# Substitutions in a nanobody against a Devosia TNase-like protein

Target, a TNase-like domain-containing protein from Devosia (possibly a single domain of it): MRLLTGAAITALMTLSAAAQEPMRMCHPGERNGPEKHCVVDGDTIWFYGANLRLQDFDTPEPTAHNSKCPQGQTALEVELAAQASARLLELINTRPFTVEQYGVDTTGNRWEGTVRIDGVDVGDILIEEGLAREWPDGSLFWC

Starting nanobody: DVQLVESGGGLVQPGGSLRLSCAASESILDNDKTAWYRQGPGEQRELVAVIRSLGIITYADSVKGRFTISRDNAKNMVYLLMSNLRPEDTAVYYCNRSSRKPWGQGTQVTVSS

Predicted structure:
């Protein structure tokens, strides 16, 4: 559930996995709207219609278009992108979590946010598991 | 919000050591990131070291093996122990919880023969 007023209000929503609709992977080209509730990749989700970029970490990109690798996307990047997305989905669907949503809707398309799993920033979990890097200056080890 | 204040900078000779301190206004518990950044003359601000929950520590390649980040929860302090300092480590050093948060005054480190 979102508590947004369009002002710079930090909203904290604590939801148990049993009390909410399960997330899924987003489908390509899927319409935006309040029902959109899915994982885009390891650092980006739609949460009840809000598109959240999860702050302070970066996961591999699933597609070459968005890859940050200087010599182009690697097979390792594709593999770790899939693992990061699946792990994020698993954590959200199976463990207690909170969502913090920051700021005003900038450009109308994307919010900044933090997901905490049992109080731990999910970025910490993904980094420890080798599925993410420190953002913005962490090693692009998947390249 | 937690307030962070940097201290411990100074003038040091190449090869020397210095410990920077990041004092927090309230508890910096295991669930929160704290990072050191630096900005050299005419340079962009860059990440130096990060300490996260679960004991996760990340260093910039340029400082690995020379710098050590640590946390003392009882004192609400995060430290950066800098060893074997080089002239290129000359910078203003900042601690922050996230690059999206306001920056403090920083603490100047000058490495000069």
């Amino acid at each position: 559930m979102r508590l947004l007023t369009g002002a710079a209000i930090t909203a904290l929503m604590t939801l148990s996995a049993a009390a909410q609709e399960p997330m899924r992977m987003c489908h390509p080209g899927e319409r935006n709207g309040p029902e959109k509730h899915c994982v885009v990749d390891g650092d980006t989700i739609w949460f009840y219609g809000a598109n959240l970029r999860l702050q302070d970490f970066d996961t591999p990109e699933p597609t070459a278009h968005n890859s940050k690798c200087p010599q182009g996307q690697t097979a390792l990047e594709v593999e770790l992108a899939a693992q990061a997305s699946a792990r994020l989905l698993e954590l959200i669907n199976t463990r207690p979590f909170t969502v913090e949503q920051y700021g005003v809707d900038t450009t109308g398309n994307r919010w900044e946010g933090t997901v905490r799993i049992d109080g731990v920033d999910v970025g910490d979990i993904l980094i420890e598991e080798g599925l993410a890097r420190e953002w913005p200056d962490g090693s692009l080890f998947w390249c | 919000d937690v307030q962070l204040v940097e201290s411990g900078g100074g003038l040091v000779q190449p090869g020397g050591s210095l410990r920077l301190s990041c004092a927090a206004s309230e508890s910096i518990l295991d669930n929160d990131k704290t990072a050191w950044y630096r900005q050299g003359p005419g340079e962009q601000r860059e990440l130096v070291a990060v300490i996260r929950s679960l004991g996760i520590i990340t260093y910039a390649d340029s400082v690995k093996g020379r710098f050590t980040i640590s946390r003392d929860n009882a004192k609400n302090m995060v430290y950066l122990l800098m060893s074997n300092l080089r002239p290129e480590d000359t910078a203003v050093y900042y601690c922050n919880r996230s690059s999206r948060k306001p920056w403090g005054q920083g603490t100047q480190v000058t490495v000069s023969s």

The site combined a target helix carrying D124, I127 and E128, loops bearing D56, E134 and D137, and strand residues Y102, E112 and R116. The nanobody's CDR2 lay against the helix, while CDR1 reached D56, R116 and E134, and CDR3 met D56 and Y102. Numbering is sequential along each chain, not an antibody scheme.

All structures and binding effects were computed, not measured. Substitutions were always in the nanobody, and each candidate was compared with the parent sequence, the best design up to that point.

1. With V50I+R52G+L54I in CDR2, computed binding went down sharply. No reliable pose emerged. The parent's R52 had formed salt bridges with target D124 and E134, hydrogen-bonded to the D56 backbone and packed against I127. Glycine offers no side chain for this, although the other substitutions may have contributed.

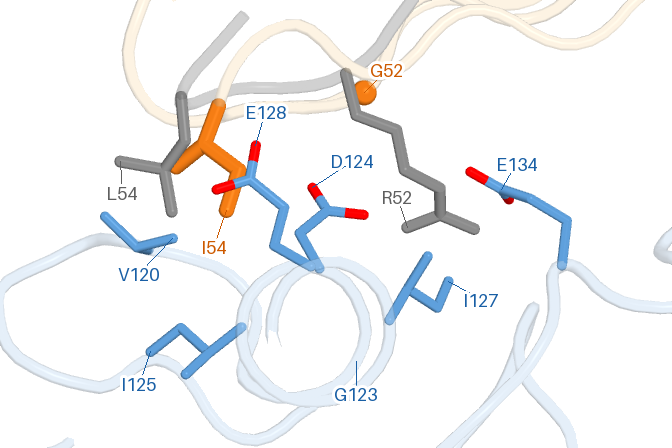
R52G and L54I near target D124, I127, E128 and E134, with old side chains gray, new ones orange and target residues blue. Throughout, dashed lines are the polar contacts of just the one model drawn; only those that persist from model to model count as bonds in the text.

2. N31D+S53H+L54H underperformed badly in silico. Its placement on the target was uncertain. In the parent, S53 had hydrogen-bonded to target D124, L54 had rested on V120 and E128, and the N31 backbone had bonded to R116. Histidines may have fitted poorly against the helix, but no substitution was isolated.

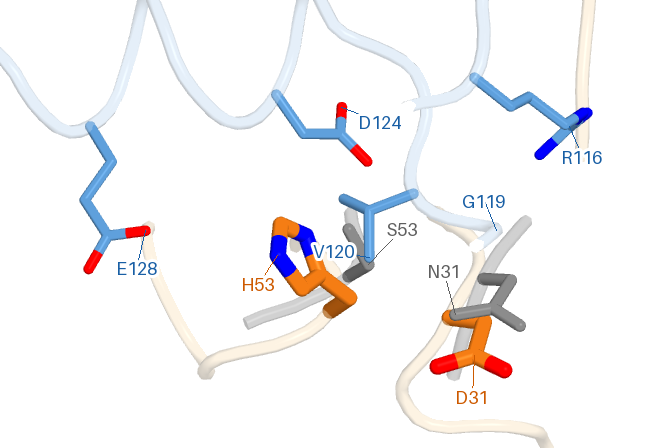
N31D and S53H near target R116, V120 and D124.

3. N31W, in CDR1, was expected to be a weaker binder. The original hydrogen bond to target R116 came from the backbone, which tryptophan retains. Without a dependable pose, the cause remained unclear.

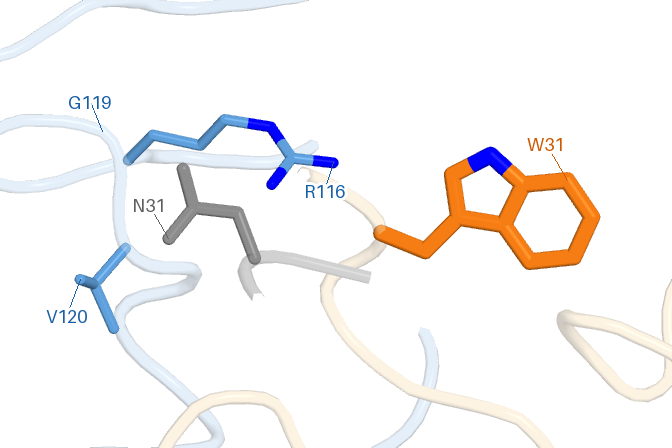
N31W, overlaid on the parent's pose, near target R116, G119 and V120.

4. R52K alone sent computed binding steeply down. Lysine preserved the positive charge, yet the complex could not be modelled with confidence. Arginine's broad guanidinium group was probably needed to engage target D124, E134 and the D56 backbone together.

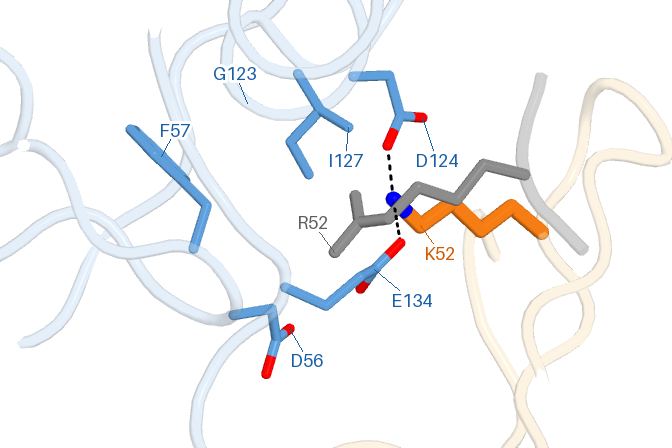
R52K among target D56, D124, I127 and E134.

5. K33E, in CDR1, was expected to be a much weaker binder. K33 had formed salt bridges with target D56 and E134. No convincing pose was found for glutamate, which would presumably be repelled by those carboxylates.

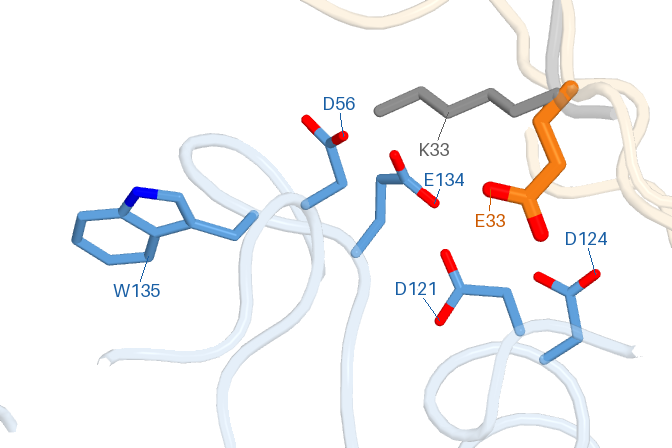
K33E, overlaid on the parent's pose, near target D56 and E134.

6. K33R outperformed the parent by a wide margin in silico. Arginine kept lysine's salt bridges with target D56 and E134, perhaps with better hydrogen-bonding geometry. Elsewhere, nanobody R100 exchanged packing on Y102 for a salt bridge with E112. This candidate became the parent sequence.

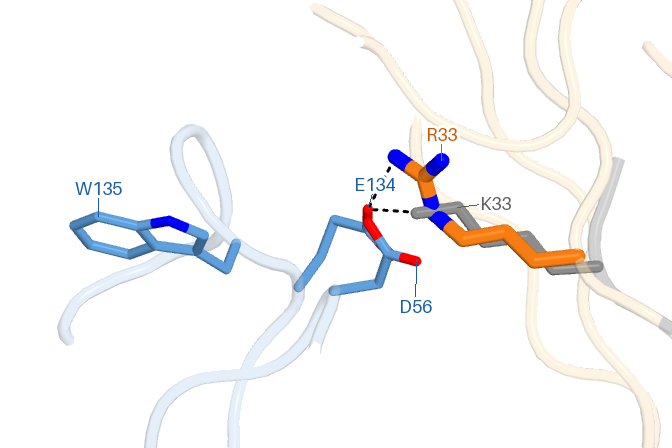
K33R beside target D56, E134 and W135.

7. Computed binding went down with S53T. Serine had hydrogen-bonded to target D124, whereas threonine only grazed it. The extra methyl group may have kept the hydroxyl from lining up with the carboxylate.

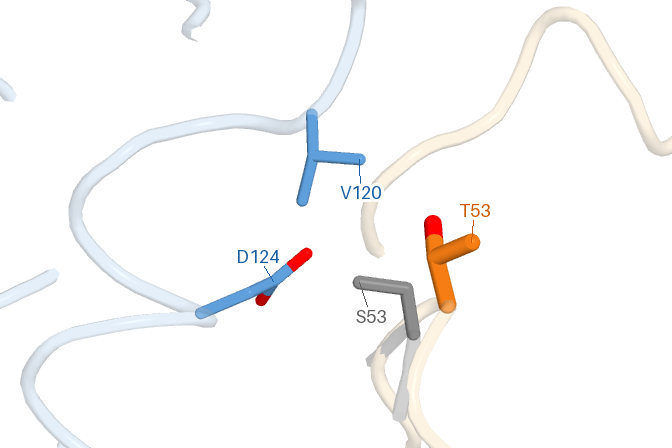
S53T beside target V120 and D124.

8. S53D underperformed in silico. Aspartate gained a salt bridge with target R116 and a backbone hydrogen bond to D124, while nanobody R52 reached D121. However, it replaced serine's hydroxyl with a negative charge beside D124, and nanobody L54 lost its packing on I125. These costs apparently outweighed the gains.

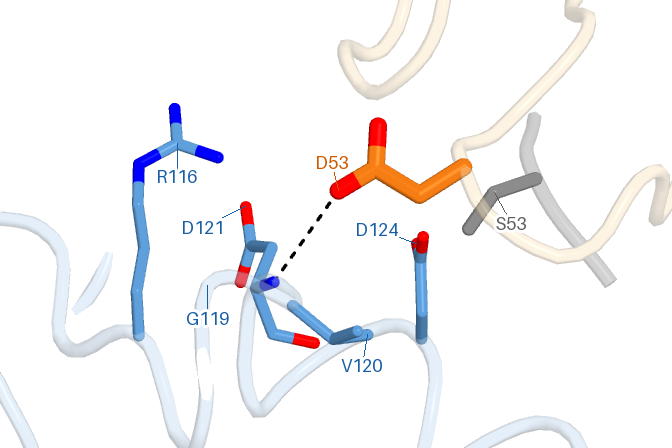
S53D near target R116, D121 and D124.

9. L29G+L54Y+I56V was expected to be a weaker binder. In CDR2, Y54 no longer packed on target D124, and the shorter V56 kept E128 but lost D124 and I127. G29 gave up a marginal contact with R116. Poorer coverage of the helix was a plausible cause.

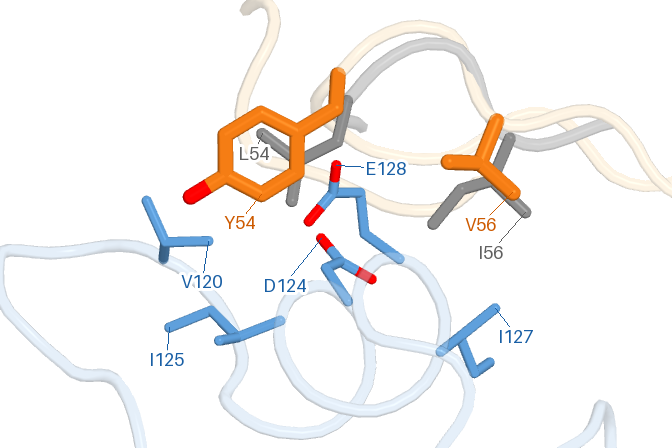
L54Y and I56V near target D124, I125, I127 and E128.

10. For S53I+T58V+R97S, computed binding went down. I53 packed against target D124 but lacked serine's hydrogen bond, and nanobody L54 and I56 each lost some helix contact. V58 added packing on D137, while position 97 still only brushed D56. Losing the hydroxyl at 53 may again have mattered.

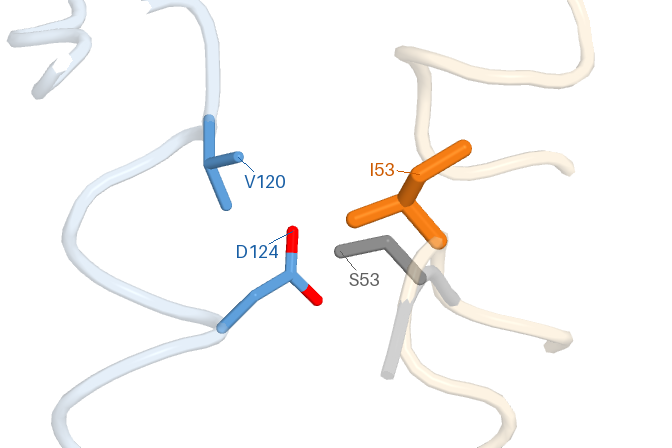
S53I beside target V120 and D124.

11. S99R, in CDR3, outperformed the parent in silico. Serine had made no lasting contact, whereas the longer arginine packed against target P136. Its charge may also have suited the acidic surroundings, though no salt bridge appeared. The substitution was carried forward alongside K33R.

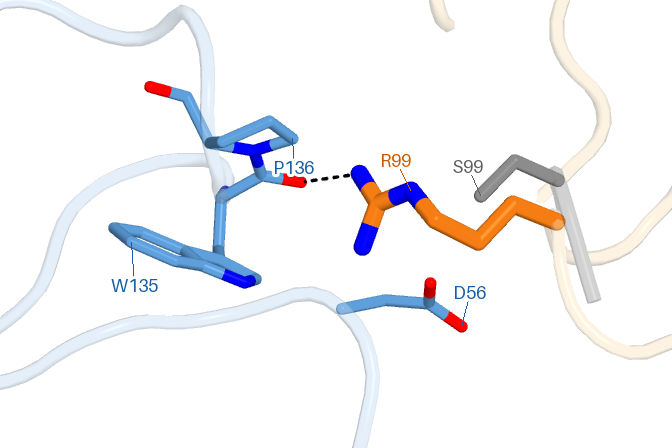
S99R near target D56, W135 and P136.

12. S98K, next door, was expected to be a weaker binder. Lysine traded serine's hydrogen bond to target D56 for salt bridges with D56 and D121, but also approached the positively charged R116. Repulsion or crowding may have offset the new pairings.

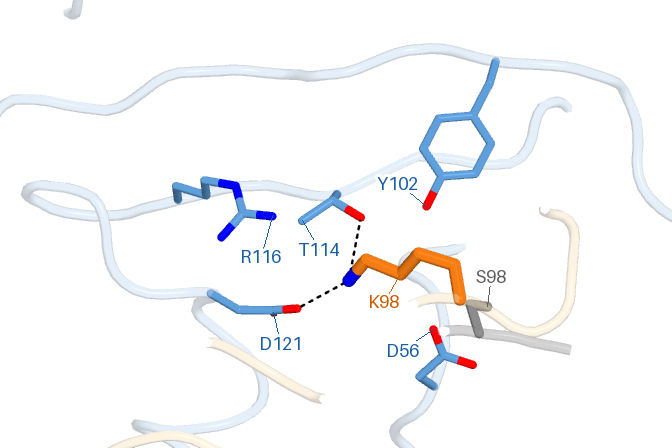
S98K among target D56, R116 and D121.

13. N31Y+R52H+S53N fell far below the parent in silico. The nanobody adopted a different pose, with H52 hydrogen-bonding to target E112 instead of bridging D124 and E134. Neither Y31 nor N53 held a stable contact. Although not isolated here, the loss of R52 was a likely cause, given R52K.

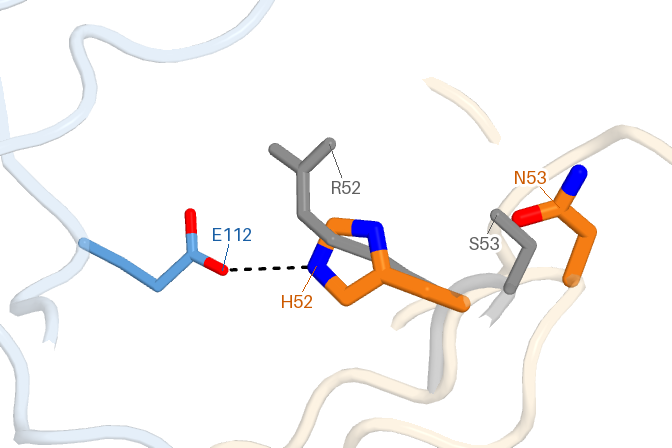
R52H and S53N with target E112, the parent superimposed on the candidate's pose.

14. With D30N, in CDR1, computed binding went down. Neither side chain touched the target consistently, but nanobody L54 lost its packing on target I125, and I56 on D124. Any effect was presumably indirect, and the contacts did not reveal its route.

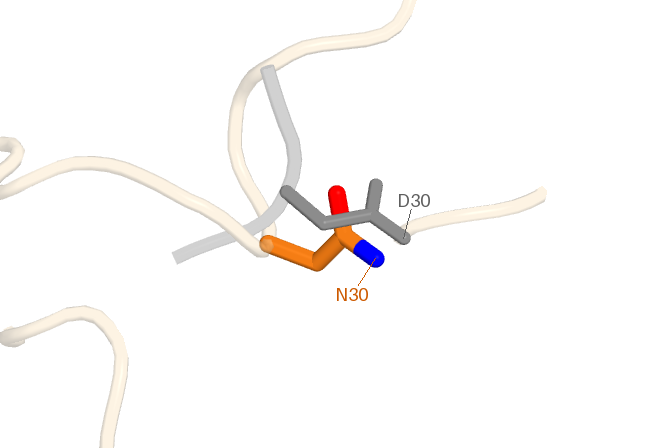
D30N, with no target residue close enough to be drawn.

15. D30N+T58H+R100N was expected to be a stronger binder. H58 retained packing on target E134 and added packing and a hydrogen bond to D137, which framework residue L47 stopped packing against. N100 replaced arginine's salt bridge with hydrogen bonds to Q55 and E112 and packed on Y102; nanobody S98 also bonded to Q55. N30 remained out of contact. Since D30N alone had underperformed, the gain probably came from T58H, R100N or both. The whole set was retained.

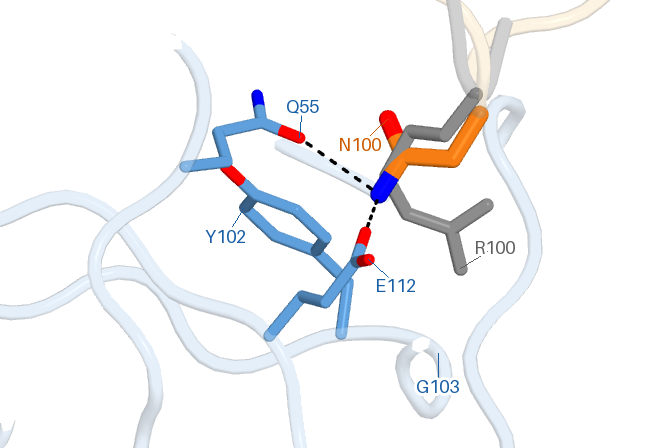
R100N near target Q55, Y102 and E112.

The best design overall carried D30N+K33R+T58H+S99R+R100N. It was expected to be a much stronger binder than the starting nanobody, and its interface was confidently modelled, although R99's packing on target P136 was no longer evident.

Final nanobody: DVQLVESGGGLVQPGGSLRLSCAASESILNNDRTAWYRQGPGEQRELVAVIRSLGIIHYADSVKGRFTISRDNAKNMVYLLMSNLRPEDTAVYYCNRSRNKPWGQGTQVTVSS

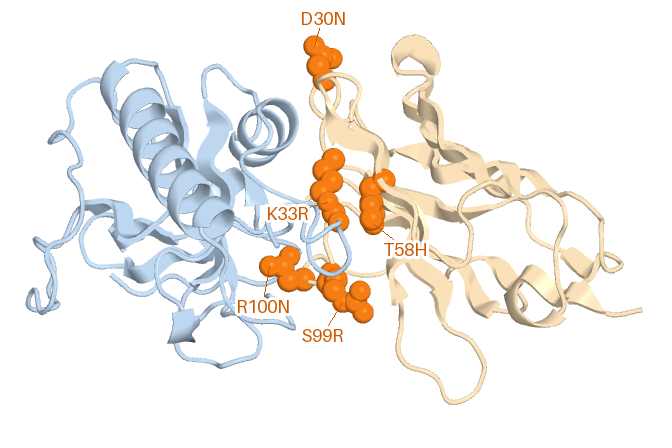
The whole final complex, with the target pale blue, the nanobody pale orange and side chains differing from the start as orange spheres.

The predictions favored arginines at nanobody positions 33 and 52, facing target D56, D124 and E134; lysine did far less well at either. Against the helix, they favored a small hydroxyl at 53 for D124, with leucine at 54 and isoleucine at 56, though the latter pair were only varied in combinations. Target R116 was paired with nanobody D32, which was never varied. Around the edges, the preferred side chains were serine at 98, arginine at 99 and, tested together, histidine at 58 and asparagine at 100 as hydrogen-bonding partners for target D137, Q55 and E112.

The models argued against replacing R52, placing acids at 33 or 53, adding bulk at 31 or 53, and putting lysine at 98 near target R116. An extra salt bridge did not reliably improve computed binding when it also brought like charges together.